# Reading a Minibinder Interface on a Bacillus FHA Domain

## The target surface

The binder covers a patch of the target built from strands and the loops between them. Three kinds of surface meet there. One loop offers F12 and Y13, which are aromatic. A second loop, Y45 to F48, carries the acidic D47. Beside them, the segment from V98 to L101 presents exposed backbone, close to the acidic strand residue E103. The target is an FHA domain-containing protein from Bacillus; FHA domains are best known for recognizing phosphothreonine.

Every structure and every effect on binding described here was computed by a structure prediction model, not measured.

Target sequence: MIEPFKLMLKSFYAEHRGKYTYIHDGQSILIGRASLHSKADFTIYNDFVSRAHCKLAFLEGVLYITDLESKHGTELNGVKLPPMQPIPFNEADQLTLVNGLIECQIERDDQVTRELNLDDLLREKDITLYDSMQTLYIAGQHIKMPAKEYLCFKLLYSRLNEVVPKEEIMRFAWEERLDTPYSFVSDEELTSLIYRVRKRIKSHFTIKAVPHKGYYLERIRK

The starting binder was a 64-residue minibinder that met this patch with its helices 2 and 3 and the loop before helix 2.

Starting binder sequence: SPMARLYRRVLRELQEGKITMDEAIMQFHMQLKEEFKGTGKREERMRKLYSLAERIMEDFRASQ

Each candidate below was built on the parent, meaning the best design up to that point.

## Helices 2 and 3 against the patch

The first candidate carried I25T + K33H + L49M. Its predicted affinity class was strongly compromised, and the parent stayed. In the parent, the binder's I25 on helix 2 lay against the target's F12 and Y13, K33 hydrogen-bonded to the backbone of N99, and L49 on helix 3 only grazed L101. The variant's pose was too uncertain to show new contacts. Threonine is smaller and more polar than isoleucine, which may have weakened the greasy contact with F12 and Y13, but the three mutations cannot be separated.

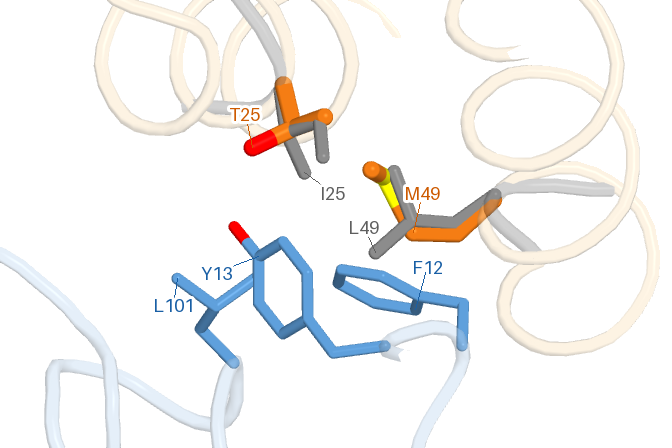
Close-up of I25T and L49M laid onto the parent's pose, with the old side chains gray, the new ones orange and the target's F12, Y13 and L101 blue. Dashes in these pictures mark polar contacts in a single prediction; the discussion ignores those that don't recur across predictions.

Next logged was D22N + R42H + Y50K. Affinity for the target was predicted to be much worse, so none of the three was kept. The binder's D22 had hydrogen-bonded to the target's Y13 and to the backbone of D47, despite the like charge of D47 nearby. R42 had paired with E103 and hydrogen-bonded to Q94, while Y50 had covered F12 and hydrogen-bonded to E103. No reliable new pose emerged. One likely factor is that Y50K gave up an aromatic ring beside F12, though any of the mutations could have done the damage.

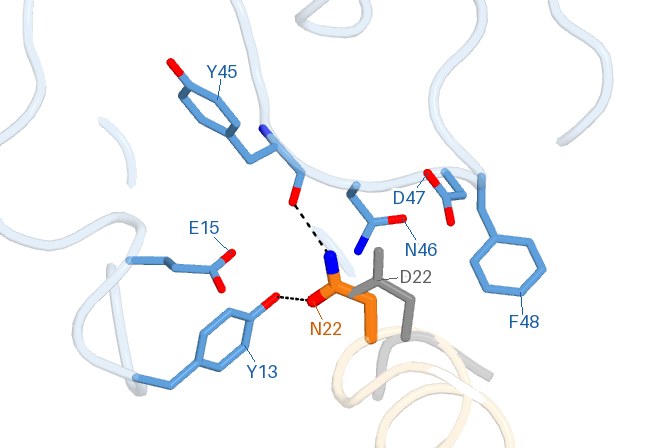
Close-up of D22N with the target's Y13, E15, Y45, N46, D47 and F48.

H29F + L49M, when placed in the parent, was predicted to shift binding to the target sharply in the unfavorable direction, and the parent was retained. The binder's H29, on helix 2, had hydrogen-bonded to the backbone of the target's N99 and rested against L101; L49 made only slight contact with L101. The variant could not be placed dependably. Phenylalanine cannot replace the histidine side chain's hydrogen bond, which may have contributed, but L49M changed at the same time.

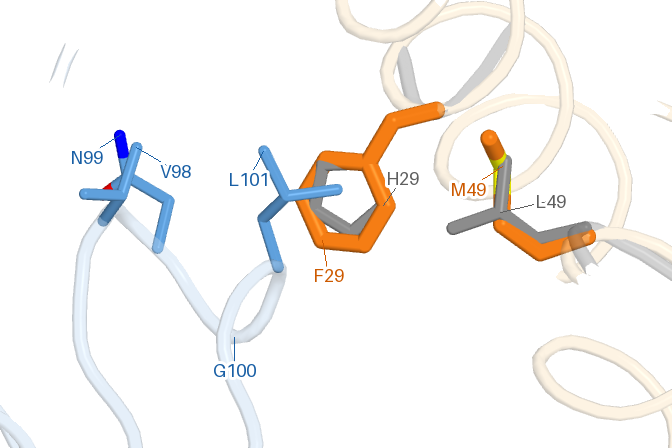
Close-up of H29F and L49M laid onto the parent's pose, with the target's V98, N99, G100 and L101.

In silico, the H29M + R42M variant's affinity declined greatly relative to the parent, which carried on unchanged. Here the binder lost H29's hydrogen bond to the N99 backbone, and also R42, whose positive charge had paired with the target's E103. Without a trustworthy pose, the new contacts stayed unknown. Methionine is uncharged, so the loss of the salt bridge is a plausible part of the cost.

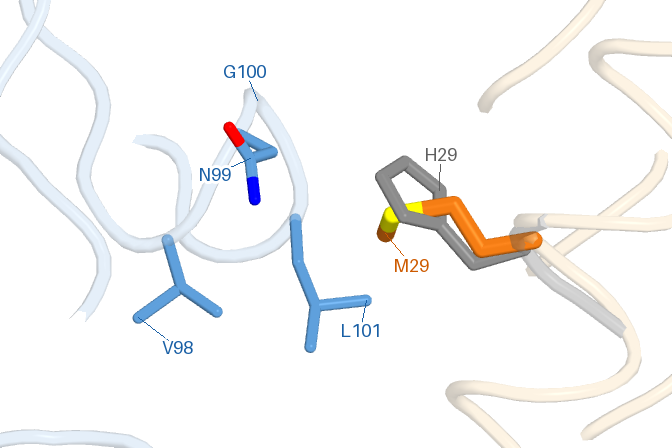
Close-up of H29M laid onto the parent's pose, with the target's V98, N99, G100 and L101.

The K33S + R42L variant was built from the parent and, toward the target, was predicted to be by far the weaker binder; it was set aside. Both mutations removed a positive charge from the binder: K33 had reached the backbone of the target's N99, and R42 had bridged to E103 and hydrogen-bonded to Q94. The model gave no settled pose. Serine is much shorter than lysine, and leucine cannot pair with an acid, so either change could have hurt.

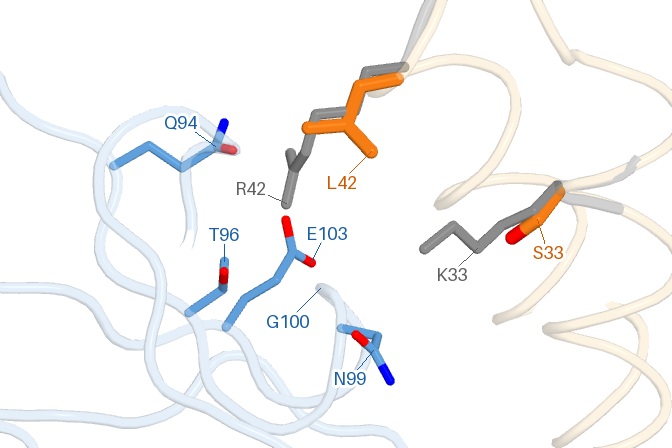
Close-up of K33S and R42L laid onto the parent's pose, with the target's Q94, T96, N99, G100 and E103.

For M46V + M57L, both on helix 3, the predicted affinity class was again strongly compromised, and the parent remained. The binder's M46 had leaned on the target's E103, and M57 had covered F12 and Y13. The variant's contacts could not be read. All four side chains are nonpolar, so polarity does not explain the drop; the changes in size and shape may matter, but the contacts do not settle it.

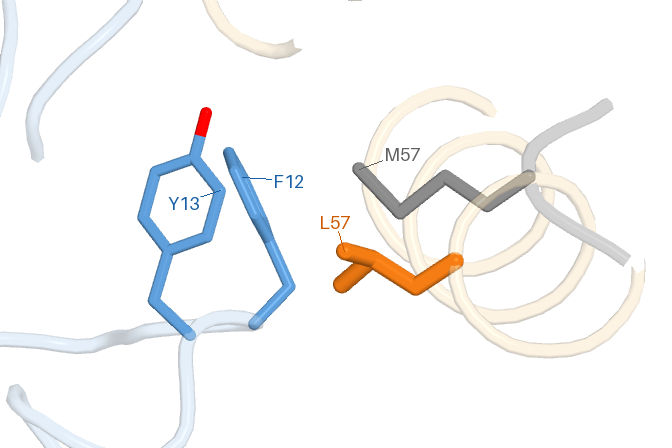
Close-up of M57L with the target's F12 and Y13.

## Helix 3 over F12, and the D47 loop

R47A + Y50D was logged next. Affinity for the target was predicted to be improved, and both mutations were carried forward. The binder's residue 47 touched nothing on the target before or after. D50 still lay against F12 but no longer hydrogen-bonded to E103. Elsewhere, R42 gained a hydrogen bond to the backbone of G100, while D22 lost its bond to Y13 and M46 its contact with E103. The contacts do not explain the gain, since more were lost than won, and an aspartate near the acidic E103 is not an obvious asset.

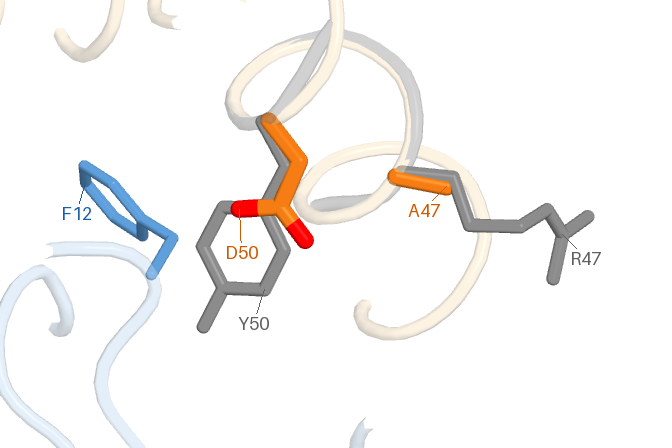
Close-up of R47A and Y50D, with the old binder laid onto the new pose and the target's F12 shown.

D22N + E58D, when placed in this new parent, was predicted to shift binding strongly in the unfavorable direction, and neither mutation was kept. The binder's D22 had met the target's N46 and D47 and hydrogen-bonded to the D47 backbone. N22 only skimmed that loop, and the hydrogen bond from the binder's T20 to D47 vanished too. Residue 58 had no steady contact in either form, so the visible losses centered on position 22. Asparagine lacks aspartate's negative charge, which may have mattered here, although the pair was not split.

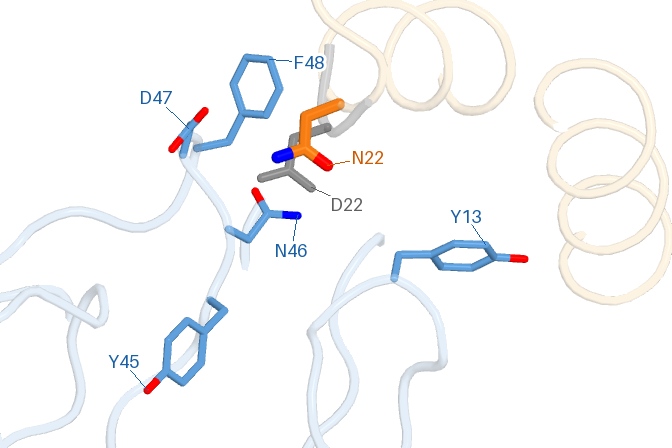
Close-up of D22N with the target's Y13, Y45, N46, D47 and F48.

## The N99 to L101 edge

In silico, the F28M + H29F variant's affinity improved over the parent, and both mutations were carried forward. The binder's residue 28 made no steady contact before or after. H29 had hydrogen-bonded to the backbone of the target's N99 and L101; F29 gave up those bonds and instead spread across N99, G100 and L101. A larger nonpolar ring probably suited L101 better. H29F had also appeared in a much weaker candidate, but there it came with L49M and in a different parent.

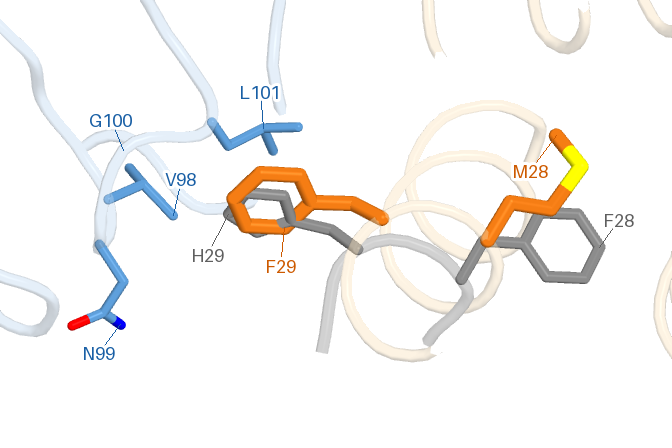
Close-up of F28M and H29F with the target's V98, N99, G100 and L101.

The F29T + D50F variant was built from that parent and was predicted to be much the weaker binder, so it was dropped. F29T took away the ring just described, and D50F put a nonpolar ring where the binder's aspartate had faced the target's F12. No dependable pose was available. Threonine is far smaller than phenylalanine and would be expected to cover less of the N99 to L101 edge, but D50F may share the blame.

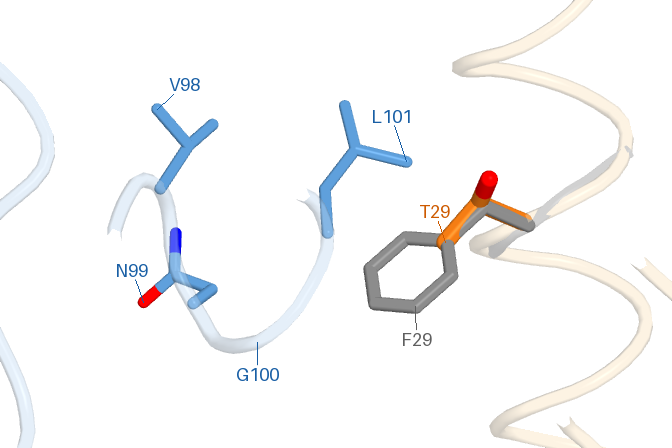
Close-up of F29T laid onto the parent's pose, with the target's V98, N99, G100 and L101.

## Position 50, between F12 and E103

For F36Y + R45M + D50Y, the predicted affinity class was improved, and all three mutations became part of the parent. The binder's residues 36 and 45 lacked steady contacts throughout. Y50, the residue found in the starting design, rested on the target's K10 and F12 and hydrogen-bonded to E103, where D50 had touched F12 alone. D22 also regained its hydrogen bond to Y13, and M21 now met Y13. Tyrosine offers both a ring and a hydroxyl, which fits a site with an aromatic and an acid, though the other two mutations may have helped indirectly.

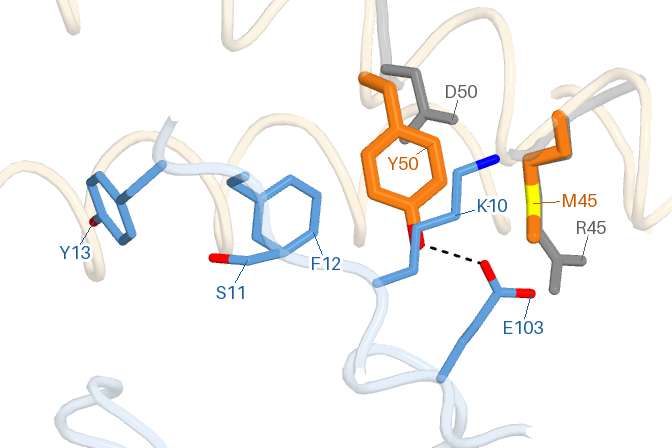
Close-up of R45M and D50Y with the target's K10, S11, F12, Y13 and E103.

## Around F48, G100 and E103

Logged next was M26Y + R42V + M46F. Affinity for the target was predicted to be much worse, and the parent stood. The binder's Y26 kept F48, exchanged L101 for V98 and gained a hydrogen bond to N99. V42, however, touched nothing, where R42 had bridged to E103 and bonded to the G100 backbone. F46 made only passing contact with G100 and L101, and Y50 lost its bond to E103. Losing the arginine's charge beside E103 is the likeliest cause, but it was not tested alone.

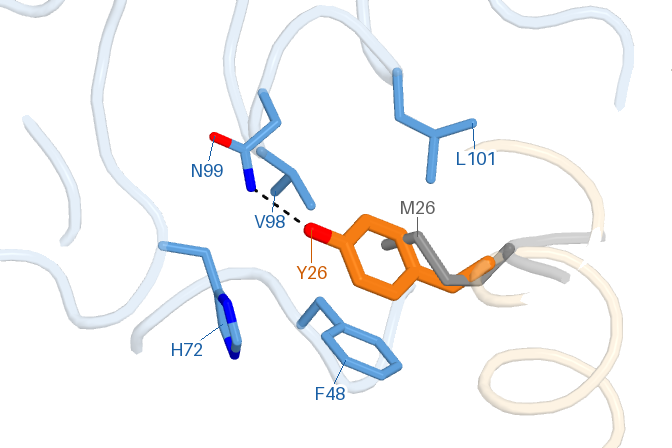
Close-up of M26Y with the target's F48, H72, V98, N99 and L101.

F29M + Y50R, when placed in the parent, was predicted to shift binding to the target far in the unfavorable direction, and it was not adopted. The parent's F29 had covered N99 to L101, and its Y50 had met K10, F12 and E103. The new contacts were too uncertain to interpret. An arginine at position 50 might attract E103, but it would also bring positive charge toward K10, which may have offset that.

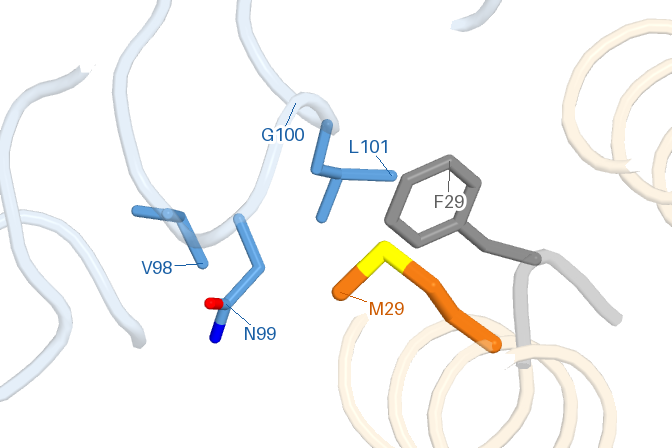
Close-up of F29M with the target's V98, N99, G100 and L101.

In silico, the F29H + M57E variant's affinity declined greatly relative to the parent, which was kept. H29 recovered hydrogen bonds to the backbone of the target's N99 and L101 but covered only L101. E57 lost all steady contact with F12 and Y13, where M57 had rested. A charged side chain is poorly suited to an aromatic pair, so M57E is a reasonable suspect, alongside the lost ring at 29.

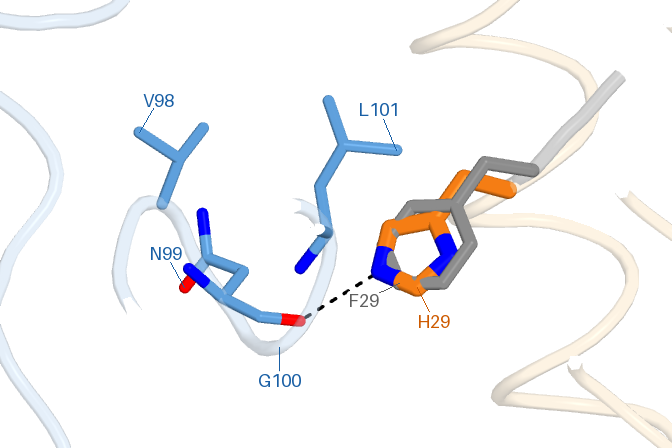
Close-up of F29H with the target's V98, N99, G100 and L101.

The F29R + A53Y variant was built from the same parent and was predicted to be much the weaker binder; neither mutation was retained. F29 had lain over the target's N99 to L101, and the small A53 had sat against F12. The model offered no reliable pose. Tyrosine is far bulkier than alanine and may not have fitted between helix 3 and F12, while arginine brought charge to a spot that a nonpolar ring had filled.

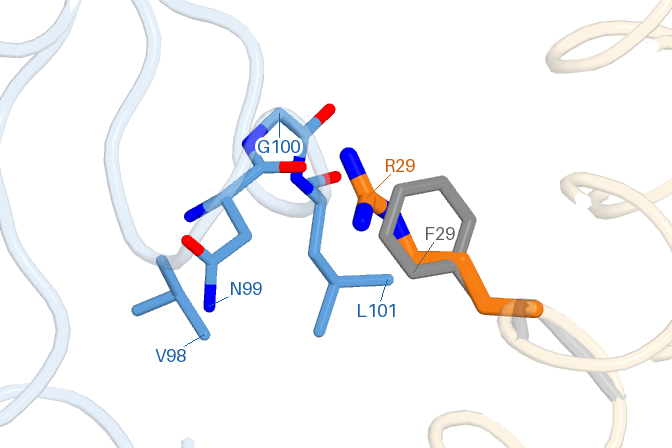
Close-up of F29R laid onto the parent's pose, with the target's V98, N99, G100 and L101.

## The resulting interface

The best design was therefore the one that added F36Y + R45M + D50Y to the earlier R47A and F28M + H29F. Position 50 had returned to its original tyrosine. Its affinity was predicted to be far better than the starting binder's.

Final binder sequence: SPMARLYRRVLRELQEGKITMDEAIMQMFMQLKEEYKGTGKREEMMAKLYSLAERIMEDFRASQ

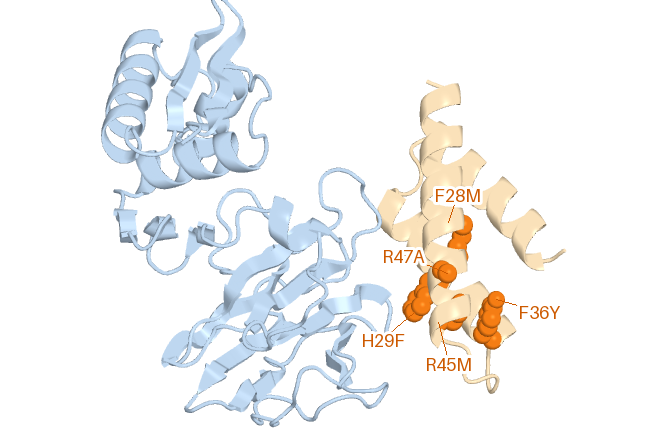
The whole final complex, with the target pale blue, the binder pale orange and the side chains that differ from the start shown as orange spheres.

## What this target wants from a binder

The predictions favor a binder that answers each part of the patch in kind. Over F12 and Y13, they favor nonpolar side chains: I25, L49 and M57, with the small A53 leaving room. Facing N99 to L101, they favor phenylalanine at 29; methionine, threonine, histidine and arginine there all appeared in much weaker candidates, always with a companion mutation. Beside E103, they favor arginine at 42, since every uncharged or weakly basic replacement coincided with a large loss.

At position 50, tyrosine served both F12 and E103 in the best design. Lysine, arginine and phenylalanine accompanied large losses, but aspartate accompanied one gain, so that preference is not absolute. At the D47 loop, aspartate at 22 is favored, because asparagine went with a large loss both times. K33, which reaches the N99 backbone, is also best left alone.

What to avoid, on this evidence, is stripping charge from position 42, placing charge at 57 or shrinking the side chain at 29. Because the mutations came in groups, these remain predicted tendencies, each worth testing singly.